# Antibody Fv variants against a bacterial TfoX C-terminal domain

The site on this bacterial TfoX C-terminal domain-containing protein posed a mixed chemical problem. One helix presented arginines and a glutamate around a methionine, while neighbouring loops offered hydrophobic side chains and exposed backbone. A binder had to cover the nonpolar surface without leaving buried polar groups unpaired.

Target sequence: MPIDTRPVGQLKNIGPTVARRLMEIGVITRQDLEAVGPAAAYRHISANHPGKHLPVCYYLYSLEGALRDQHWNEIPEEVKRTLQEQVV

Starting Fv: VH: QVQLVQSGAEVKKPGASVKVSCKASGYTFTNGLINWVRQATGQGLEWMGWMLTGSGYTGYAQKFQGRVTMTRNTSISTAYMELSSLRSEDTAVYYCARQASFIDLLYGISGIVWGQGTTVTVSS VL: QSVLTQPPSVSAAPGQKVTISCSGSSSYIEDHTIYWYQQLPGTAPKLLIYSNNKRSSGIPDRFSGSKSGTSATLGITGLQTGDEADYYCGTLQSGPIFSLVFGGGTKLTVL

The predicted pose of the binder on its target:
């Protein structure tokens, strides 16, 4: 299978603001997002925005869904639970 | 050490095209992206576009859409910027600038590295 | 008006401190991470600061970045004549693809 190097802004669930925040931490392509993982990406983005309320579940599910090519609210409950544990 | 070494100065007539090269070393060329930025004498920096070096995917500033083409040759770690239909207003120093990916940042490679610049003069 | 506004020039004597501001709307400055670049005369720009306040590799600690409200600030202490340069702030801007945005630049003169 070829490596998926689509820009993060072309991935499902990822709008312009989240794409920019990913690029600000060096997550430019799907390959980068897969290597970092949703939880670590969220932590690095949060570090750039101290005092902001960045919705944890929205980020976790949107990024996981982007890797799965799946809408964020269709993520299996077991996966959601695992993702939440990775940020606690 | 990350380096971007650009091709030499060019003198062109209006209506011609110019192709500037940018050879990268000190990192995995297919990681991250290359920006192209120009600077007219005594002026600020003007972003022209970027290219993902792994895929060749590009995004161009609207001002240059239709006149600029960015390409690369991964076997020699070289990026190219070609600007067509040159005008006197295109006289500037053209820079390539590499933005590191997250993977490069893990290995301590700096976020953005600039080439030395290529002077392009367009005169009739 | 441009998205990022910088004073056209600043000056100070060797050994002193100077600050260079980078202003925009509060929502823009608050929402975007700020980069700072140094361009010595006749040379390419060099990254000084990324992620608002983090120094690039090899940059001495007399260079610092901060961000508050409607502006970001580059601070330079212990000024040296070799610091005489143009300084640019910058951000990434959202879109279908991202782009680089630069301030207009500030010429620092060391007198």
């Amino acid at each position: 299978m070829p490596i998926d190097t689509r820009p993060v802004g072309q991935l499902k669930n990822i709008g312009p603001t989240v794409a920019r925040r990913l690029m600000e931490i060096g997550v430019i392509t799907r390959q980068d997002l897969e290597a970092v993982g949703p939880a670590a990406a969220y932590r690095h983005i949060s570090a750039n925005h101290p005092g902001k309320h960045l919705p944890v579940c929205y980020y976790l599910y949107s990024l996981e869904g982007a890797l799965r090519d799946q809408h964020w609210n269709e993520i299996p409950e077991e996966v959601k639970r695992t993702l939440q544990e990775q940020v606690v | 050490q990350v380096q971007l070494v650009q091709s030499g100065a060019e003198v062109k007539k209006p209506g011609a095209s110019v192709k500037v090269s940018c050879k990268a070393s000190g990192y995995t060329f297919t990681n991250g992206l290359i920006n192209w930025v120009r600077q007219a004498t005594g002026q600020g920096l003007e972003w022209m576009g970027w290219m993902l070096t792994g895929s060749g995917y590009t995004g161009y500033a609207q001002k240059f859409q239709g006149r600029v083409t960015m390409t690369r040759n991964t076997s020699i770690s070289t990026a190219y910027m070609e600007l067509s239909s040159l005008r006197s207003e295109d006289t500037a120093v053209y820079y390539c600038a590499r933005q590191a990916s997250f993977i490069d940042l893990l290995y301590g490679i700096s976020g953005i590295v600039w080439g030395q610049g290529t002077t392009v003069t367009v005169s009739s | 008006q441009s998205v990022l506004t910088q004073p056209p020039s600043v000056s100070a004597a060797p050994g002193q401190k100077v600050t260079i501001s980078c202003s925009g709307s509060s929502s823009y400055i608050e929402d975007h991470t700020i980069y700072w670049y140094q361009q010595l005369p006749g040379t390419a720009p060099k990254l000084l600061i990324y992620s608002n306040n983090k120094r690039s590799s090899g940059i001495p600690d007399r260079f610092s970045g901060s961000k508050s409200g409607t502006s970001a600030t580059l601070g330079i202490t212990g000024l040296q004549t070799g610091d005489e340069a143009d300084y640019y702030c910058g951000t990434l801007q959202s879109g279908p693809i991202f782009s680089l945005v630069f301030g207009g630049g500030t010429k620092l003169t060391v007198l």

All structures and binding outcomes were computed, and none was measured experimentally. The prefixes H: and L: mark the binder's heavy and light chains, target residues carry no prefix, and numbering is sequential along each chain. Each mutant was made from the incumbent, the best design at that point, and compared with it.

## 1. H:p.Ser101Thr

H:Ser101, in CDR-H3, grazed Gly26, Ile28 and Asp32. With threonine there, predicted binding was essentially unchanged. The same light contacts persisted, suggesting that the extra methyl added little, and H:Gln99 lost its hydrogen bond to the Met23 backbone. The starting design remained the incumbent.

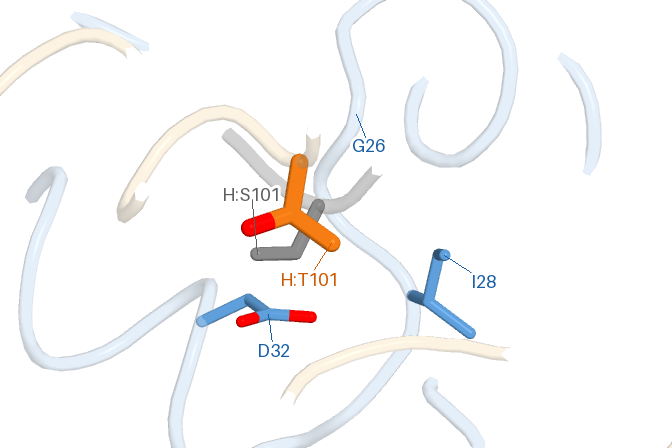
H:p.Ser101Thr beside Gly26, Ile28 and Asp32, with the old side chain gray, the new one orange and target residues blue. Only one of the repeated predictions is pictured each time, with dashes for its possible hydrogen bonds; only those that persist from model to model count as bonds in the text.

## 2. H:p.Tyr57Pro, H:p.Phe102Asp, L:p.Asp31Glu and L:p.His32Trp

H:Tyr57 contacted Pro7 and Gln10, and H:Phe102 lay against Gly26, Val36 and His44. L:Asp31 formed salt bridges with Arg20, Arg21 and Lys52, while L:His32 hydrogen-bonded to Arg20. The combined effect on predicted binding was a large reduction. No reliable pose emerged, and no single mutation could be blamed.

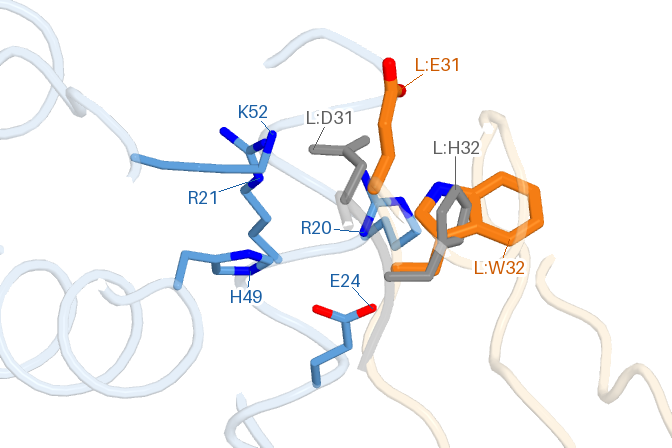
L:p.Asp31Glu and L:p.His32Trp with Arg20, Arg21, Glu24, His49 and Lys52.

## 3. H:p.Leu52Gln, H:p.Ser101Gln, L:p.Glu30Gln and L:p.His32Glu

H:Leu52 rested on Pro7 and Thr29, and L:His32 on Arg20. H:Ser101 skimmed the surface around Ile28, as L:Glu30 did at His49 and Lys52. This mutant was a far weaker predicted binder than the incumbent and could not be placed confidently. Lost hydrophobic packing may have contributed, but the mutations were not separated.

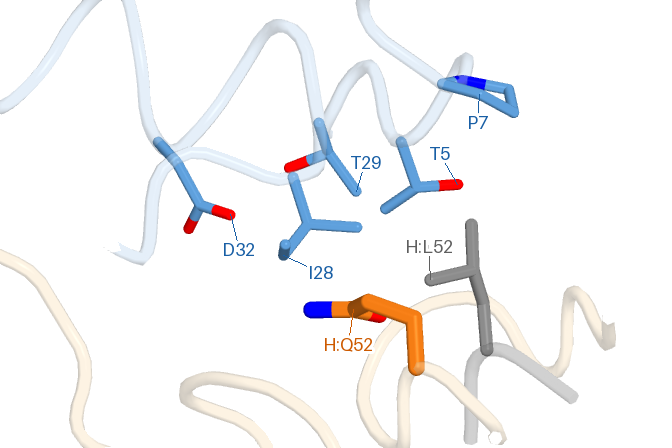
H:p.Leu52Gln with Thr5, Pro7, Ile28, Thr29 and Asp32.

## 4. L:p.Gly95Lys

L:Gly95, in CDR-L3, made only glancing contact with Pro16. The lysine mutant's computed binding was judged far worse, and its pose was uncertain. The loop may have needed glycine's backbone freedom or lacked room for a long side chain.

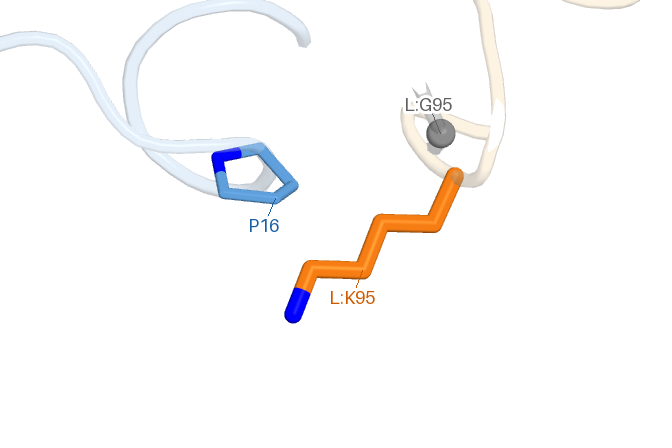
L:p.Gly95Lys near Pro16, with the mutant laid onto the incumbent's pose.

## 5. L:p.Phe98Gly

L:Phe98, also in CDR-L3, leaned on Met23. Removing its side chain left predicted binding about the same, and the incumbent stayed. Glycine scarcely reached Met23, which suggested that the ring had brought little net benefit.

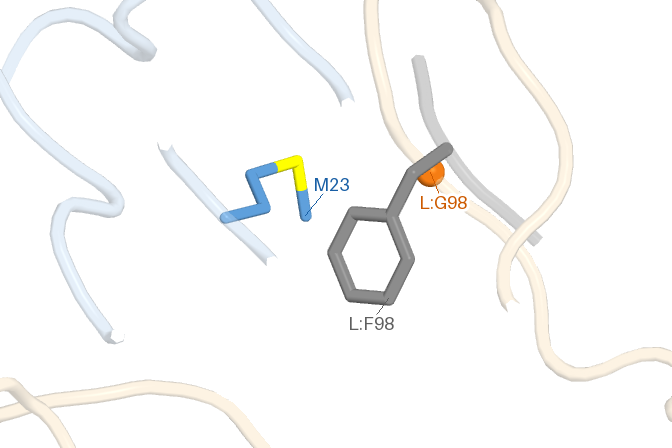
L:p.Phe98Gly beside Met23.

## 6. L:p.Thr33His

L:Thr33, in CDR-L1, sat against Glu24 and Asn48 and hydrogen-bonded to Glu24 through its own backbone. The effect of histidine on modelled binding was a steep reduction. No dependable pose was obtained, though a ring plausibly did not fit the space that threonine occupied.

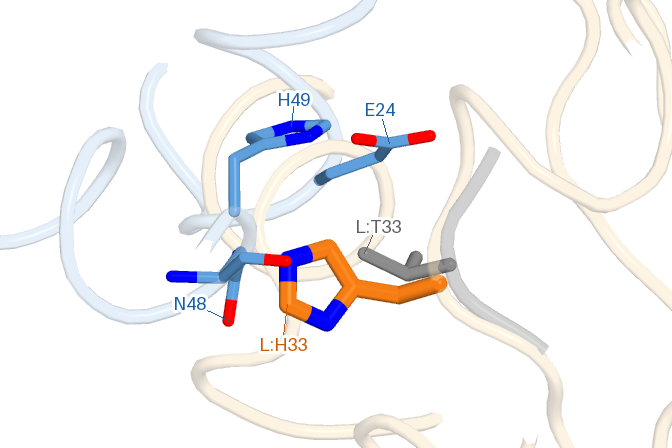
L:p.Thr33His with Glu24, Asn48 and His49, the mutant laid onto the incumbent's pose.

## 7. L:p.Ser51Tyr

L:Ser51, in CDR-L2, brushed Asn48. The tyrosine mutant was a weaker predicted binder than the incumbent. Its ring met Glu24, Ile25 and Asn48, and it hydrogen-bonded to the Glu24 backbone, but L:Thr33 lost its packing against Asn48. The added bulk may have spoiled a better arrangement next door.

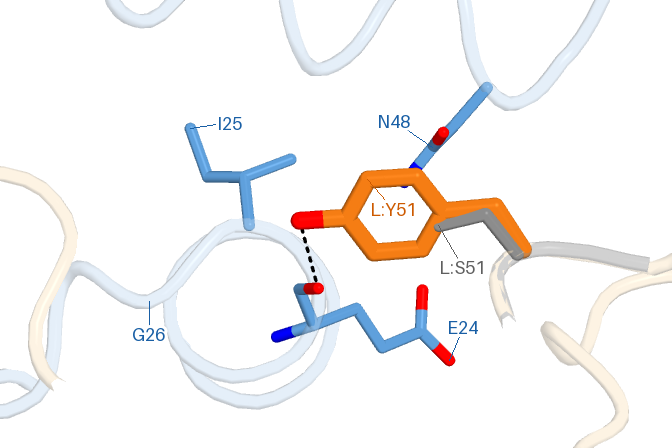
L:p.Ser51Tyr with Glu24, Ile25, Gly26 and Asn48.

## 8. H:p.Phe102Thr

H:Phe102, in CDR-H3, made a backbone-to-backbone hydrogen bond with Gly26 and covered Gly26, Val36 and His44. The mutant's computed binding was judged equivalent, and it was not adopted. Threonine kept the backbone bond and the Val36 contact, adding hydrogen bonds to the Gly26 and Val27 backbone. These probably offset the lost aromatic packing.

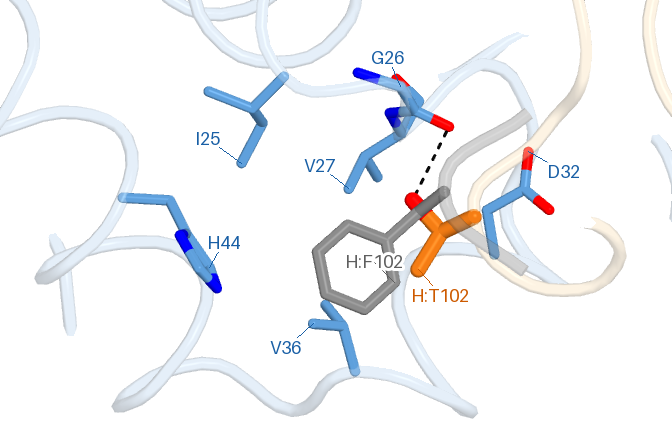
H:p.Phe102Thr with Gly26, Val27, Val36 and His44.

## 9. H:p.Gly111Arg

H:Gly111, in CDR-H3, had no persistent target contact. With arginine there, the predicted outcome was an improvement, and this mutant became the incumbent. Arginine only grazed Glu24 and Ile25, while H:Ile103 gained packing against Gln31. Attraction to Glu24 or a shift in the loop may have helped, but no salt bridge appeared.

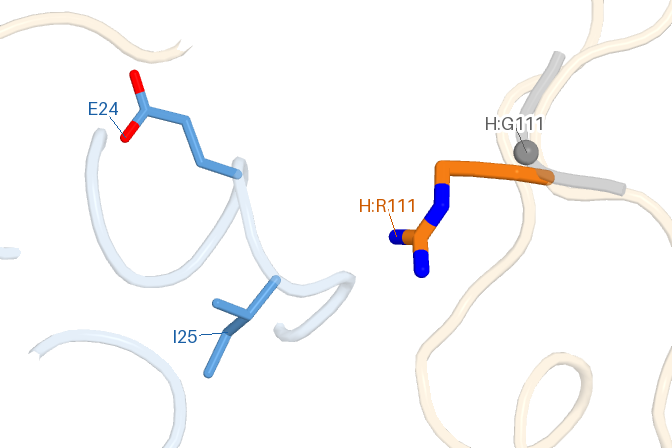
H:p.Gly111Arg near Glu24 and Ile25.

## 10. H:p.Ser55Thr

H:Ser55, in CDR-H2, lightly touched Thr5. The effect of threonine on predicted binding was neutral, so serine stayed. The Thr5 contact remained marginal, and H:Phe102 exchanged packing against His44 for Asp32, apparently an even trade.

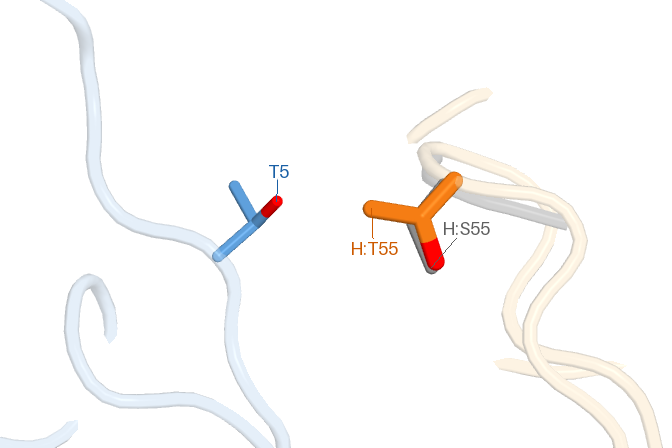
H:p.Ser55Thr beside Thr5.

## 11. H:p.Arg111Trp

H:Arg111 lay just within reach of Glu24 and Ile25. With tryptophan, the Fv was a weaker predicted binder than the incumbent, although the indole pressed against Glu24, Ile25 and Gly26. A flexible positive charge probably suited this acidic neighbourhood better than a ring that screened Glu24 from water.

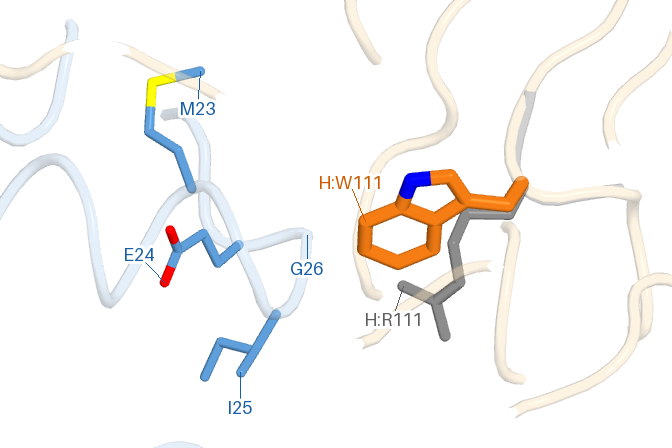
H:p.Arg111Trp with Met23, Glu24, Ile25 and Gly26.

## 12. L:p.Phe98Val

L:Phe98 still rested on Met23 alone. The valine mutant's computed binding was judged better, making it the incumbent. Valine contacted Ala19, Arg20 and Met23, and H:Gln99 gained packing against Ile28. Since glycine had merely matched phenylalanine, the benefit probably came from a compact, branched side chain fitting the helix.

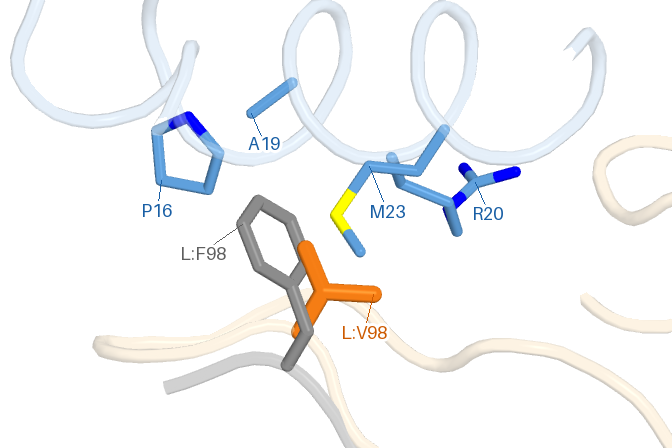
L:p.Phe98Val with Pro16, Ala19, Arg20 and Met23.

## 13. L:p.Ser94Thr

L:Ser94, in CDR-L3, nestled against Pro16 and hydrogen-bonded to its backbone and to Arg20. The change to threonine brought a large decline in predicted binding. Threonine held no stable target contact. L:Asp31 also lost its Lys52 salt bridge, L:Thr33 its Asn48 packing and L:Val98 its Ala19 packing. An extra methyl in a tight spot may have displaced the light chain.

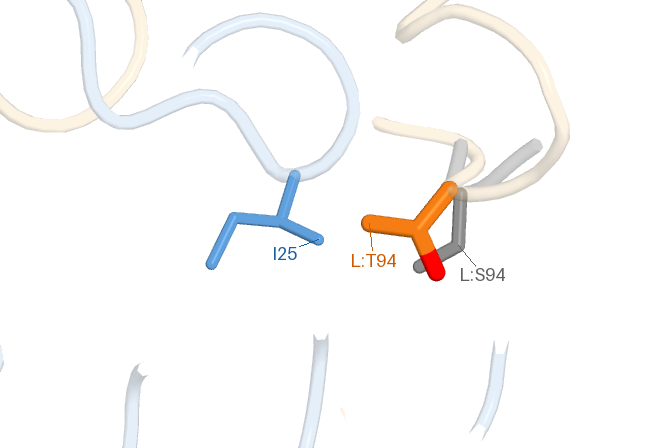
L:p.Ser94Thr with Ile25, the incumbent laid onto the mutant's pose.

## 14. H:p.Leu52Ile, H:p.Tyr107Lys, L:p.His32Ser and L:p.Leu100Trp

H:Leu52 now packed against Pro7 only, and L:His32 lay against Arg20 and hydrogen-bonded to it. Neither H:Tyr107 nor L:Leu100 contacted the target consistently. The joint effect on predicted binding was an improvement, and all four mutations were carried forward.

H:Ile52 reached Pro7, Ile28 and Thr29, L:Ser32 kept a hydrogen bond to Arg20, and H:Lys107 and L:Trp100 made no lasting contact. H:Ser55 gained packing and hydrogen bonds with Thr5, while H:Gln99 lost its Met23 bond and Ile28 packing. Better seating of CDR-H2 was a plausible cause, but no mutation was tested alone.

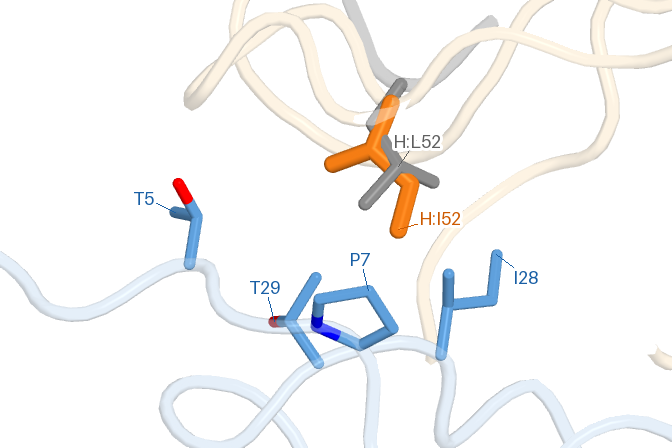
H:p.Leu52Ile with Thr5, Pro7, Ile28 and Thr29.

## 15. H:p.Ser55Glu

H:Ser55 now held Thr5 through packing and hydrogen bonds involving the backbone of each. The glutamate mutant was a comparable predicted binder and did not replace the incumbent. It added a hydrogen bond to Thr5, while H:Trp50 gained contact with Pro7 and H:Tyr57 with Thr5. Repulsion from nearby Asp4 may have cancelled those gains.

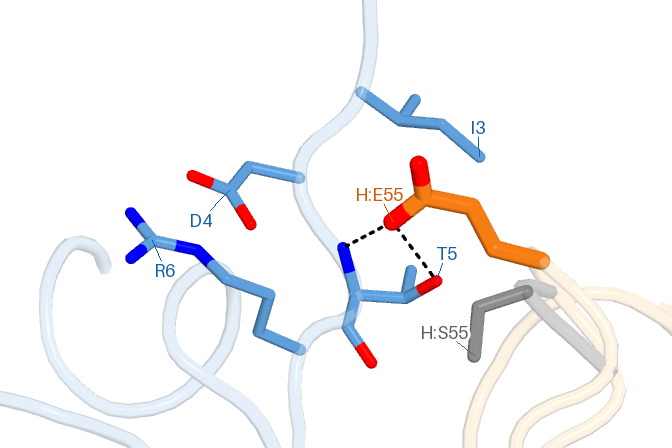
H:p.Ser55Glu with Ile3, Asp4, Thr5 and Arg6.

## 16. H:p.Ser101Tyr

H:Ser101 still only skimmed Gly26, Ile28 and Asp32. The tyrosine mutant's computed binding was judged worse. The ring lay against Ile28, Thr29 and Asp32, but H:Ile103 lost its contact with Gln31. Given that threonine had been tolerated, the position seemed to prefer small residues.

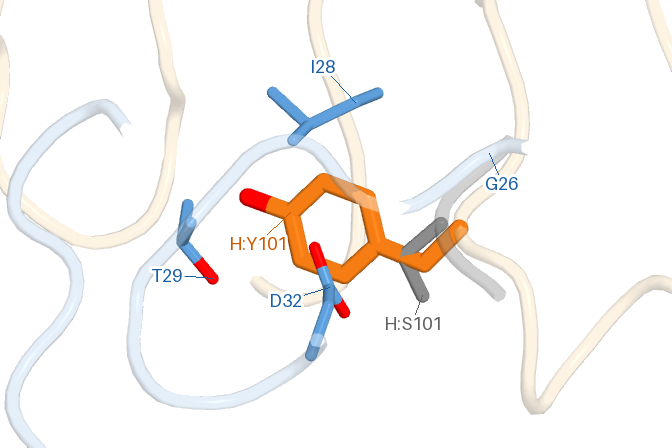
H:p.Ser101Tyr with Gly26, Ile28, Thr29 and Asp32.

## 17. L:p.Val98Ile

L:Val98 fitted against Ala19, Arg20 and Met23. Lengthening it to isoleucine produced no appreciable change in predicted binding, and valine stayed. The same target residues were contacted, suggesting that either branched side chain filled the site adequately.

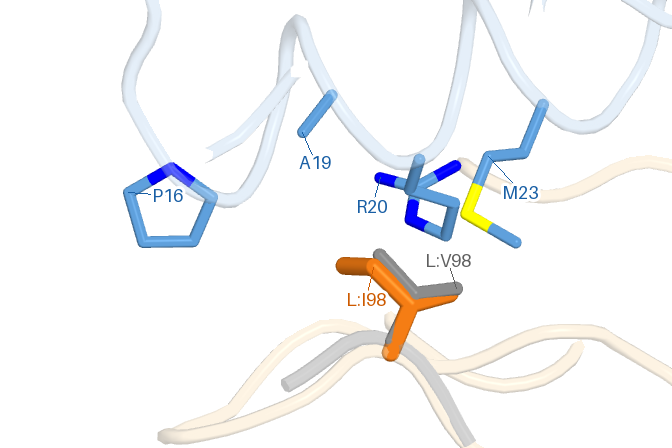
L:p.Val98Ile with Pro16, Ala19, Arg20 and Met23.

## The final design and what the predictions favored

Mutant 14 was the best design overall, with a confidently modelled interface and far better predicted binding than the start. It carried H:p.Leu52Ile, H:p.Tyr107Lys, H:p.Gly111Arg, L:p.His32Ser, L:p.Phe98Val and L:p.Leu100Trp.

Final Fv: VH: QVQLVQSGAEVKKPGASVKVSCKASGYTFTNGLINWVRQATGQGLEWMGWMITGSGYTGYAQKFQGRVTMTRNTSISTAYMELSSLRSEDTAVYYCARQASFIDLLKGISRIVWGQGTTVTVSS VL: QSVLTQPPSVSAAPGQKVTISCSGSSSYIEDSTIYWYQQLPGTAPKLLIYSNNKRSSGIPDRFSGSKSGTSATLGITGLQTGDEADYYCGTLQSGPIVSWVFGGGTKLTVL

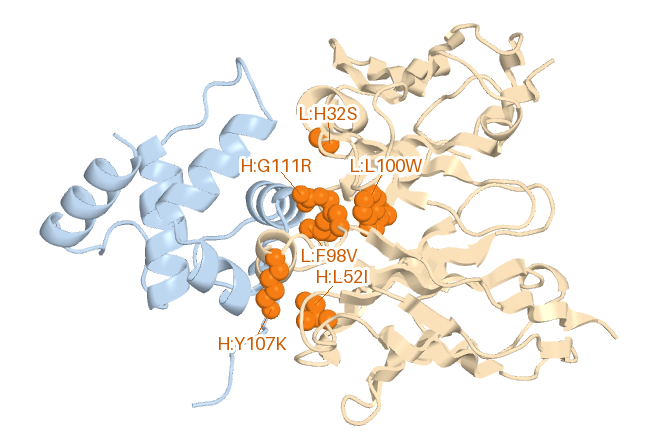
The whole final complex, with the target pale blue, the binder pale orange and side chains that differ from the start as orange spheres.

Along the charged helix, the predictions favored compact light-chain residues. L:Asp31 paired with Arg20, Arg21 and Lys52, while L:Ser32 and L:Ser94 hydrogen-bonded to Arg20, and L:Thr33 and L:Ser51 between them engaged Glu24 and Asn48. Aliphatic side chains covered the Met23 region, with leucine at L:92 and valine or isoleucine at L:98.

On the heavy chain, the favored design placed H:Leu33, H:Ile52 and H:Tyr57 over the surface around Pro7 and Ile28, H:Ser55 at Thr5, and H:Ile103 against Gln31 and Ala35. Position H:102 bonded to Gly26 through its backbone and accepted phenylalanine or threonine. Arginine was the preferred residue tried at H:111, near Glu24.

The predictions argued against enlarging L:Thr33, L:Ser94 or L:Gly95, where even serine to threonine was costly. They also disfavored the aromatic residues tried at L:51, H:101 and H:111, each of which touched more of the target yet lowered predicted binding.